The target is a bacterial DUF6957 family protein: MSTPTEALNGLDLCVQEAADLVEREYGPGQRWCLVKHWTMLTVAGVGQPLLYAETVIHDSAGRFAQGEWVRTSPAVEPPANGLFRTRNTLYILNGPGAAASTTPQVVLSLH

The starting antibody Fv, numbered sequentially along each of its VH and VL chains: VH: QVQLQQSGPELVKPGASVKISCKASGYSITELAMSWVKQRPGEGPEWIGRIYAPNGDTSSTGKFKDKATLTADKSSNTAYIHLSSLTSEDSAVYFCARKSEHLAFGYWGQGTTLTVSS VL: DIQMTQSPASLSASVGEAVTITCRLSENTGGQIAWYQQKQGKSPQLLVYRITSLAEGVPSRFSGSGSGTQFSLKINSLQPEDFGTYYCQHGTEDDYTFGGGTKLEIK

Predicted starting complex, target first:
């Protein structure tokens, strides 16, 4: 059951800085979600990682309340530079986080 | 106490448009997106889309993209759905709904019955 | 697009019996399942969220279960107030899908 966990560091943005970054780099229509206490999960049988974050700081589409957890669909491109992109959302990874390998069963038990 | 109060029933002719309101109390519509759901008699609910009032962000399914326009008025704490080019297929009860738990709707308006008849 | 198949479409049972309603997804999305009860002429009422968690005020005779692509709502010791229509709902960060419903009638 236990899998290796790799410590990582994300960005250090407030909500306004995240909004400015997204608008500047991706345009005003890009949906985004700023999170903290995150883990990128490589799941057996899945080609791209999933994101689990314990705490949403802000969701630009109002889908998740502040303080809620989130578990995403797989990334659509390899995560890099503190960013995790799904089909519909750019997740901005704040503060310390981790990467780990796991199984579908463990992912389903994460909440 | 979160409550969602919808406007009253509508009887309209094919081809017309209608605007249904959902006034929230017990929270601000700037906190979370408001969803809209369609339910025809004898059928399951069908999620139309959502609107996030602070920035006007909207999402809707492809089926409703050209049928429904979602708006919100922060000052009156009210969300709206505008349905256009009505046909008999649009006859249904329309609900506003807001999430209470992660991906579940714990708060629902009372529903607005729309009847489109010639 | 995710397809949901809810079964049975209708069901008759007596007070005191146990019933099980099932939802199947066309694929495993990692999303969440909720269950609702709807009385005639009323809005849906949330019963279960996150597959197994009971909503506030919901009696313990209701329980949710499942994983992967198959999920169930069980009602133990059916009561007269439990008749109505039940819906499952699947949600992801992207969108929401409801099942076609199960009409529960008291025999």

Every structure here is modeled, and every verdict on binding is a prediction drawn from the modeled interface rather than a measurement.

## A longer acid at VL 94

Does the VL D94->E mutant outperform the starting design at binding? No, they are predicted to perform alike.

This CDR-L3 aspartate forms a salt bridge with target R87, and both touches and hydrogen-bonds to target N88. Glutamate, one carbon longer, keeps the N88 contacts but loses the bridge, while VH H102 comes to rest against target E68. The starting design remains the incumbent.

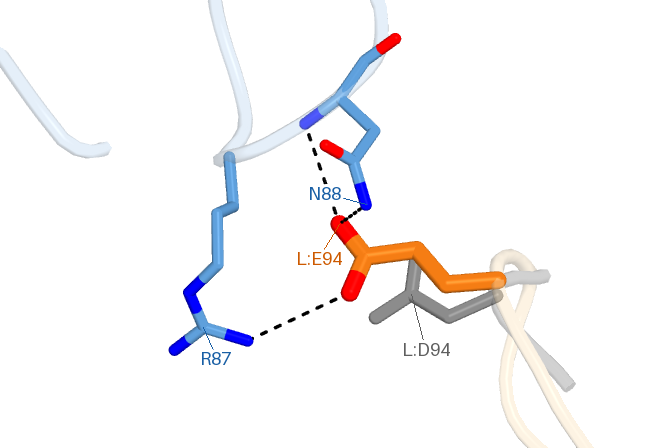
VL D94->E beside target R87 and N88, with the old side chain gray, the new one orange and target residues blue. These views use one predicted model apiece and draw its polar contacts as dashes; the text counts only contacts that most of the models share.

## Amide to acid in CDR-L1

Does VL Q32->E compromise recognition of the target? No, predicted recognition improves.

The glutamine only grazes target W69 and R71, and the glutamate grazes W69 alone. Elsewhere, VH R50 no longer sits close to the like-charged target R31, and VL E93 loses its hydrogen bond to target T86. A negative charge may suit this arginine-rich surface, but the contacts offer no clear explanation. The swap is carried forward.

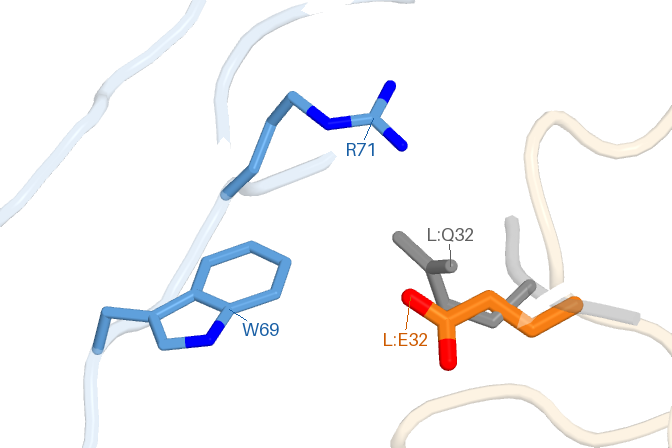
VL Q32->E with target W69 and R71.

## Two aromatics and an amide

Is VH R50->W / VH D57->Y / VL D94->Q likely to strengthen binding? No, it is predicted to weaken it greatly.

In CDR-H2, tryptophan removes a positive charge beside target R63 and lies against both R31 and R63. Tyrosine trades the salt bridge to target R31 for a hydrogen bond to the backbone of target P28. VL D94, which in the incumbent pairs with target R63, also gives up its salt bridge, and the glutamine hydrogen-bonds to target S73 and R87. Losing both charge pairs may be the cost, though no swap can be blamed alone. The incumbent stays.

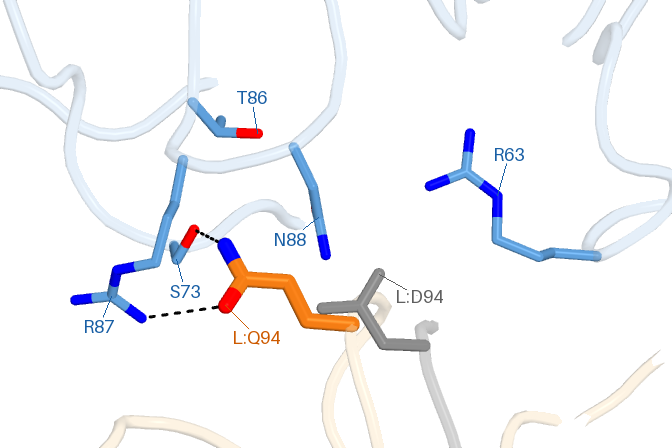
VL D94->Q with target R63, S73, T86, R87 and N88.

## Swaps in CDR-H2 and CDR-L1

What's VH R50->L / VH D57->E / VL G30->S likely to do to binding? Next to nothing, by the prediction.

Leucine removes the like charge near target R63 but also most of the packing against it. Glutamate preserves the salt bridge to target R31, and the serine's backbone hydrogen-bonds to target R71, which the glycine only brushed. Gains and losses may cancel, and none of these swaps is kept.

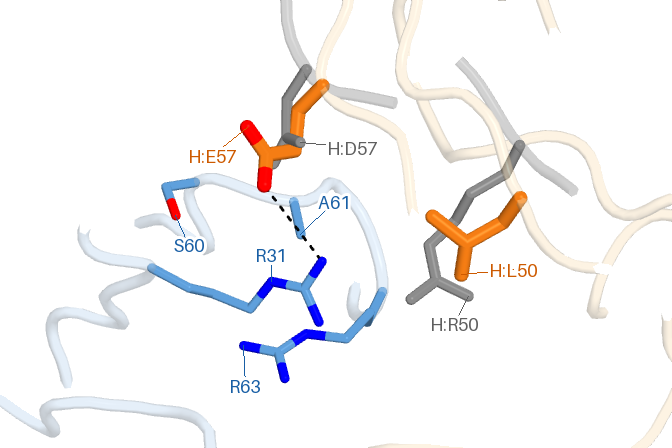
VH R50->L / VH D57->E with target R31, S60, A61 and R63.

## A shorter branch at VH 32

Does VH L32->V loosen the binder's hold on the target? No, the modeled hold is essentially unaffected.

This CDR-H1 leucine rests on target F64 and A65, whereas valine only skims target G62, R63 and A65. The leucine's packing appears dispensable, but trimming it gains nothing, so it stays.

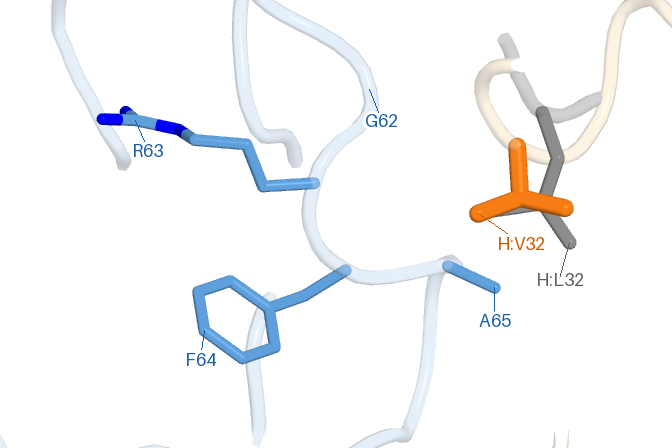
VH L32->V with target G62, R63, F64 and A65.

## More negative charge on VH

Where does VH L32->E / VH S59->Q / VH K99->E stand relative to the incumbent? Far behind it in predicted binding.

VH K99, in CDR-H3, forms a salt bridge with target E68 and a hydrogen bond to the backbone of target R63. Glutamate loses both and carries the same charge as E68. VH E32 gives up the leucine's packing, while VH Q59 gains contact with target R31. The charge reversal is a plausible culprit, although it is not tested alone. All three swaps are dropped.

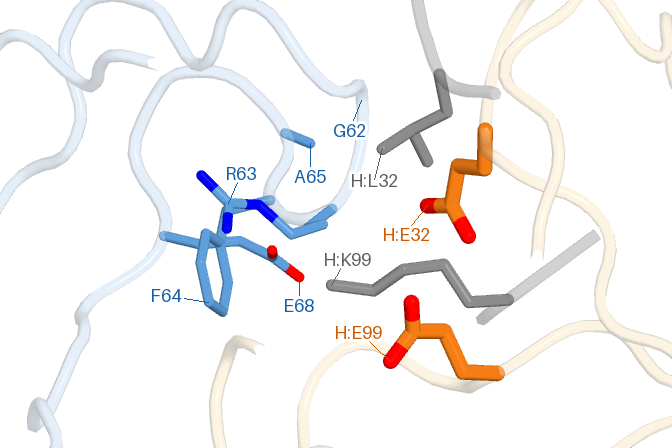
VH L32->E / VH K99->E with target G62, R63, F64, A65 and E68.

## A ring at VH 32

Does the VH L32->F mutant outperform the incumbent? No, it is predicted to underperform by a wide margin.

Phenylalanine keeps contact with target A65 but loses F64. That loss cannot be the whole story, since valine lost it too without penalty. A large, rigid ring may fit poorly against this target loop, though the contacts do not establish that. Leucine stays.

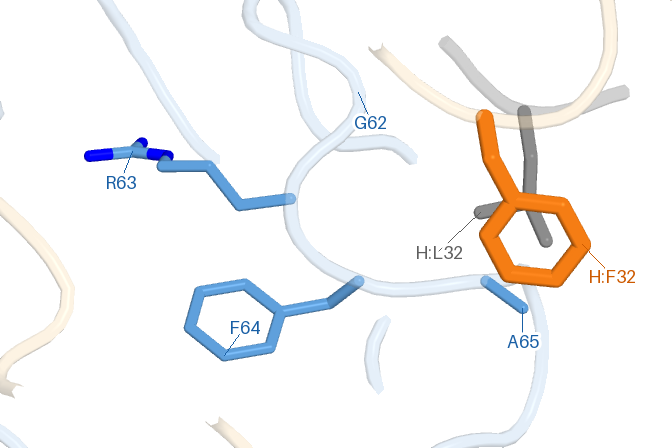
VH L32->F with target G62, R63, F64 and A65.

## Leucine at VL 30

Does VL G30->L compromise recognition? No, recognition is predicted to improve.

The CDR-L1 glycine makes only glancing contact with target R71. Leucine reaches a hydrophobic patch formed by target L50, P104 and L108, and its backbone hydrogen-bonds to R71. Serine made that bond too, in a combination that brought no gain, so covering the nonpolar patch is the likelier benefit. This mutant becomes the incumbent.

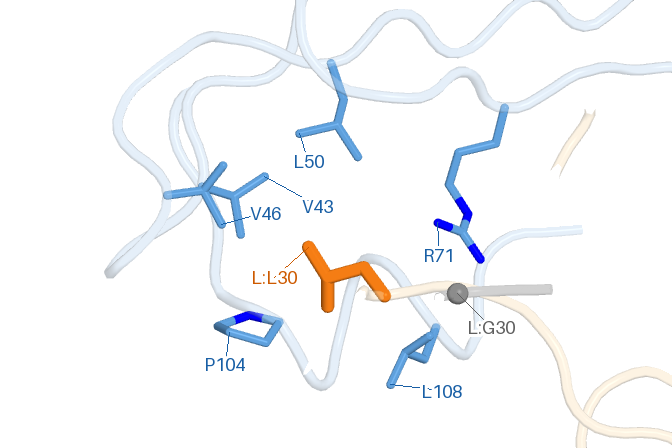
VL G30->L with target V43, V46, L50, R71, P104 and L108.

## An acid and two tyrosines

Is VH N55->E / VL R50->Y / VL E93->Y likely to strengthen binding? No, computed binding is much weaker.

VH N55 loses its hydrogen bond to the backbone of target S60, VL R50 its bond to the backbone of target H111, and VL E93 its bonds to target S73. Both tyrosines pack broadly and find new hydrogen bonds, including to target R71, but VH K99 lets go of the target R63 backbone and VL L30 leaves target P104. The aromatic contacts apparently cannot replace the original network. The incumbent is unchanged.

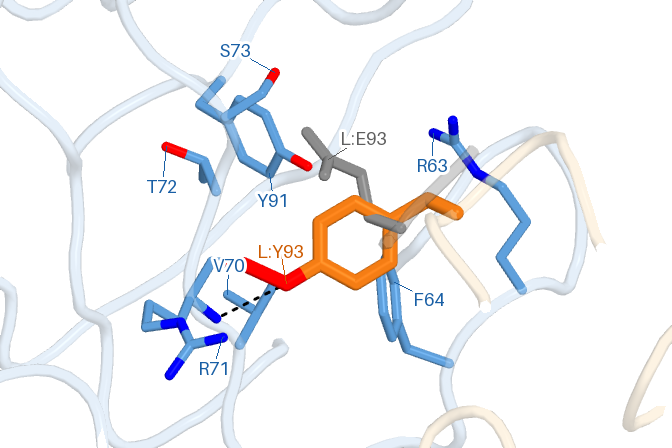
VL E93->Y with target residues including F64, V70, R71, T72 and S73.

## Changing size and charge

What's VH R50->G / VH Y52->W / VL D94->R likely to do to binding? The prediction is a steep decline.

Glycine abandons the packing on target R63. Tryptophan still covers target A61 and G62 but, unlike tyrosine, misses S60. Arginine at VL 94 loses the salt bridge to target R63 and the hydrogen bond to target N88. Stripping R63 of these partners could explain much of the drop, though the swaps cannot be separated. None is kept.

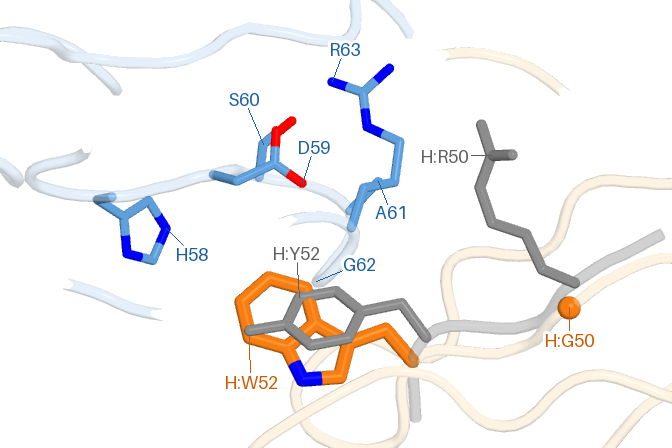
VH R50->G / VH Y52->W with the target stretch from H58 to R63.

## Three swaps in CDR-L3

Does VL G91->A / VL T92->D / VL D95->Y reduce the binder's hold? No, the predicted hold becomes firmer.

None of the original residues touches the target consistently, and neither do the new alanine and aspartate. VL Y95, however, hydrogen-bonds to target N88, and VH D57 gains packing against target R31. The new bond may help, as might a change in loop shape, but no single swap can take the credit. All three join the incumbent.

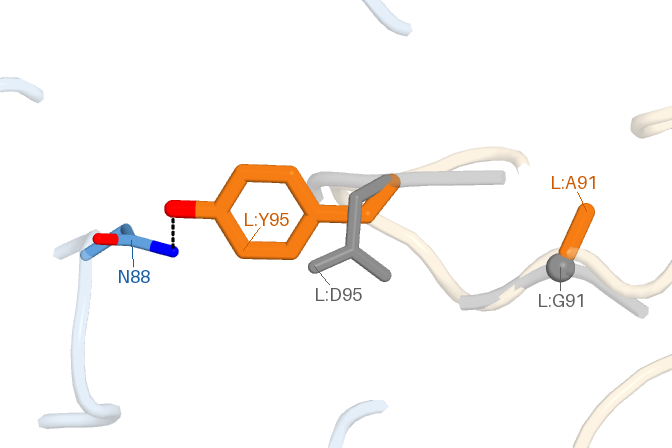
VL G91->A / VL D95->Y with target N88.

## Threonine, valine and glutamine

Where does VH Y52->T / VH S59->V / VL L30->Q stand against the incumbent? Behind it in predicted binding.

Threonine touches only A61 of the target S60–G62 stretch that tyrosine covers. Valine cannot make the serine's hydrogen bond to target R31. Glutamine keeps the backbone bond to target R71 and touches target L50, but gives up P104 and L108. Thinner packing on both chains is a reasonable explanation, and the mutant is set aside.

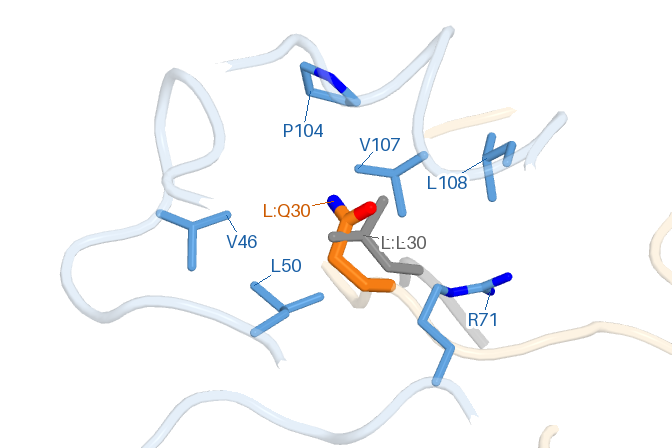
VL L30->Q with target V46, L50, R71, P104, V107 and L108.

## The hydroxyl at VH 52

Does the VH Y52->F mutant outperform the incumbent? No, their modeled binding is about the same.

Phenylalanine lies across target S60, A61 and G62 just as tyrosine does. This suggests that the ring does the work and the hydroxyl adds little. Tyrosine is retained.

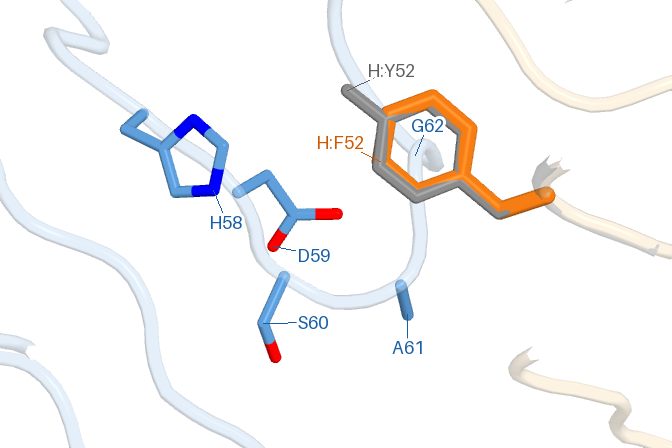
VH Y52->F with the target stretch from H58 to G62.

## Tyrosine at VH 57

Does VH D57->Y compromise recognition? No, predicted recognition is about unchanged.

The salt bridge to target R31 disappears, but tyrosine leans on target R31 and S60 and hydrogen-bonds to the backbone of target P28, which may compensate. This hints that the earlier triple mutant containing this swap suffered from its other changes or their combination, although the incumbent differed then. Aspartate stays.

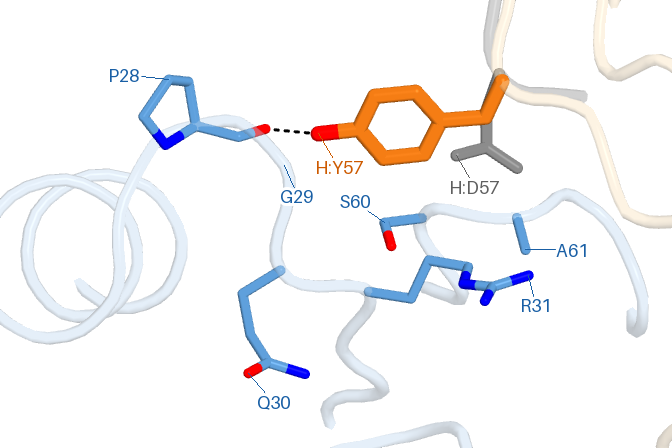
VH D57->Y with target residues including P28, R31, S60 and A61.

## An aspartate and two glycines

Is VH Y52->D / VL R50->G / VL D94->G likely to strengthen binding? No, it is expected to weaken it severely.

VH D52 gains a salt bridge to target R31, but VH D57 loses its own, and the ring's contacts with target S60 and G62 vanish. Glycine at VL 50, in CDR-L2, gives up target W69 and the backbone of L110 and H111. Glycine at VL 94 releases the bonds to target R63 and N88. The damage is probably spread over several sites, and the incumbent stands.

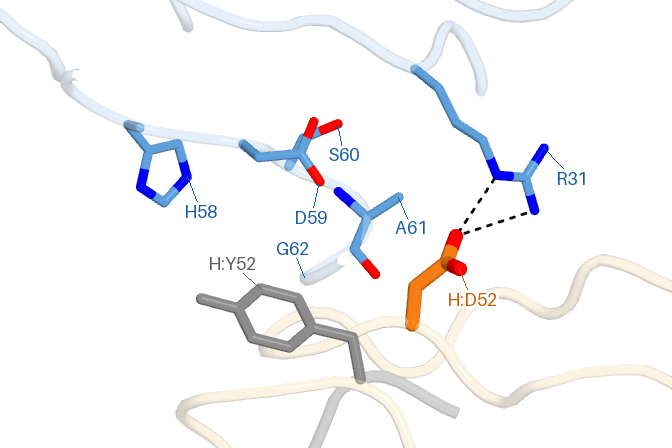
VH Y52->D with target R31 and the stretch from H58 to G62.

## What this target wants

The best design carries VL G30->L / VL Q32->E / VL G91->A / VL T92->D / VL D95->Y, with VH unchanged. It is predicted to bind far better than the start, and its interface is modeled with confidence.

Its sequence: VH: QVQLQQSGPELVKPGASVKISCKASGYSITELAMSWVKQRPGEGPEWIGRIYAPNGDTSSTGKFKDKATLTADKSSNTAYIHLSSLTSEDSAVYFCARKSEHLAFGYWGQGTTLTVSS VL: DIQMTQSPASLSASVGEAVTITCRLSENTLGEIAWYQQKQGKSPQLLVYRITSLAEGVPSRFSGSGSGTQFSLKINSLQPEDFGTYYCQHADEDYYTFGGGTKLEIK

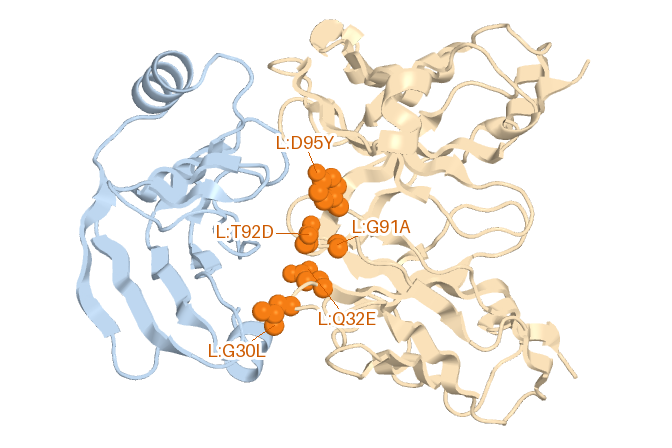
The final complex, with the target pale blue, the binder pale orange and side chains that differ from the start as orange spheres.

The predictions favor a binder that grips the target loop from S60 to S73 while reaching the hydrophobic patch at P104 and L108. Leucine at VL 30 supplies that reach. Glutamate at VL 32 is also favored, for less obvious reasons, as is the VL A91, D92 and Y95 combination, whose tyrosine bonds to target N88.

Along the loop, the models prefer tyrosine or phenylalanine at VH 52 and a modest aliphatic residue, leucine or valine, at VH 32. They also favor keeping the polar partners: VH K99 with target E68, VH N55 with target S60, VL E93 with target S73, VL R50 with the target's C-terminal backbone, and an acid at VL 94 beside target R63 and N88. The case for these pairings rests mostly on combined swaps, so their individual weights are uncertain. VH 57 is more forgiving, accepting aspartate, tyrosine or, in one combination, glutamate.

The predictions argue against phenylalanine at VH 32, and against combinations that shrink VH 52, reverse the charge at VH 99 or VL 94, or replace those polar partners with glycine or bulky rings.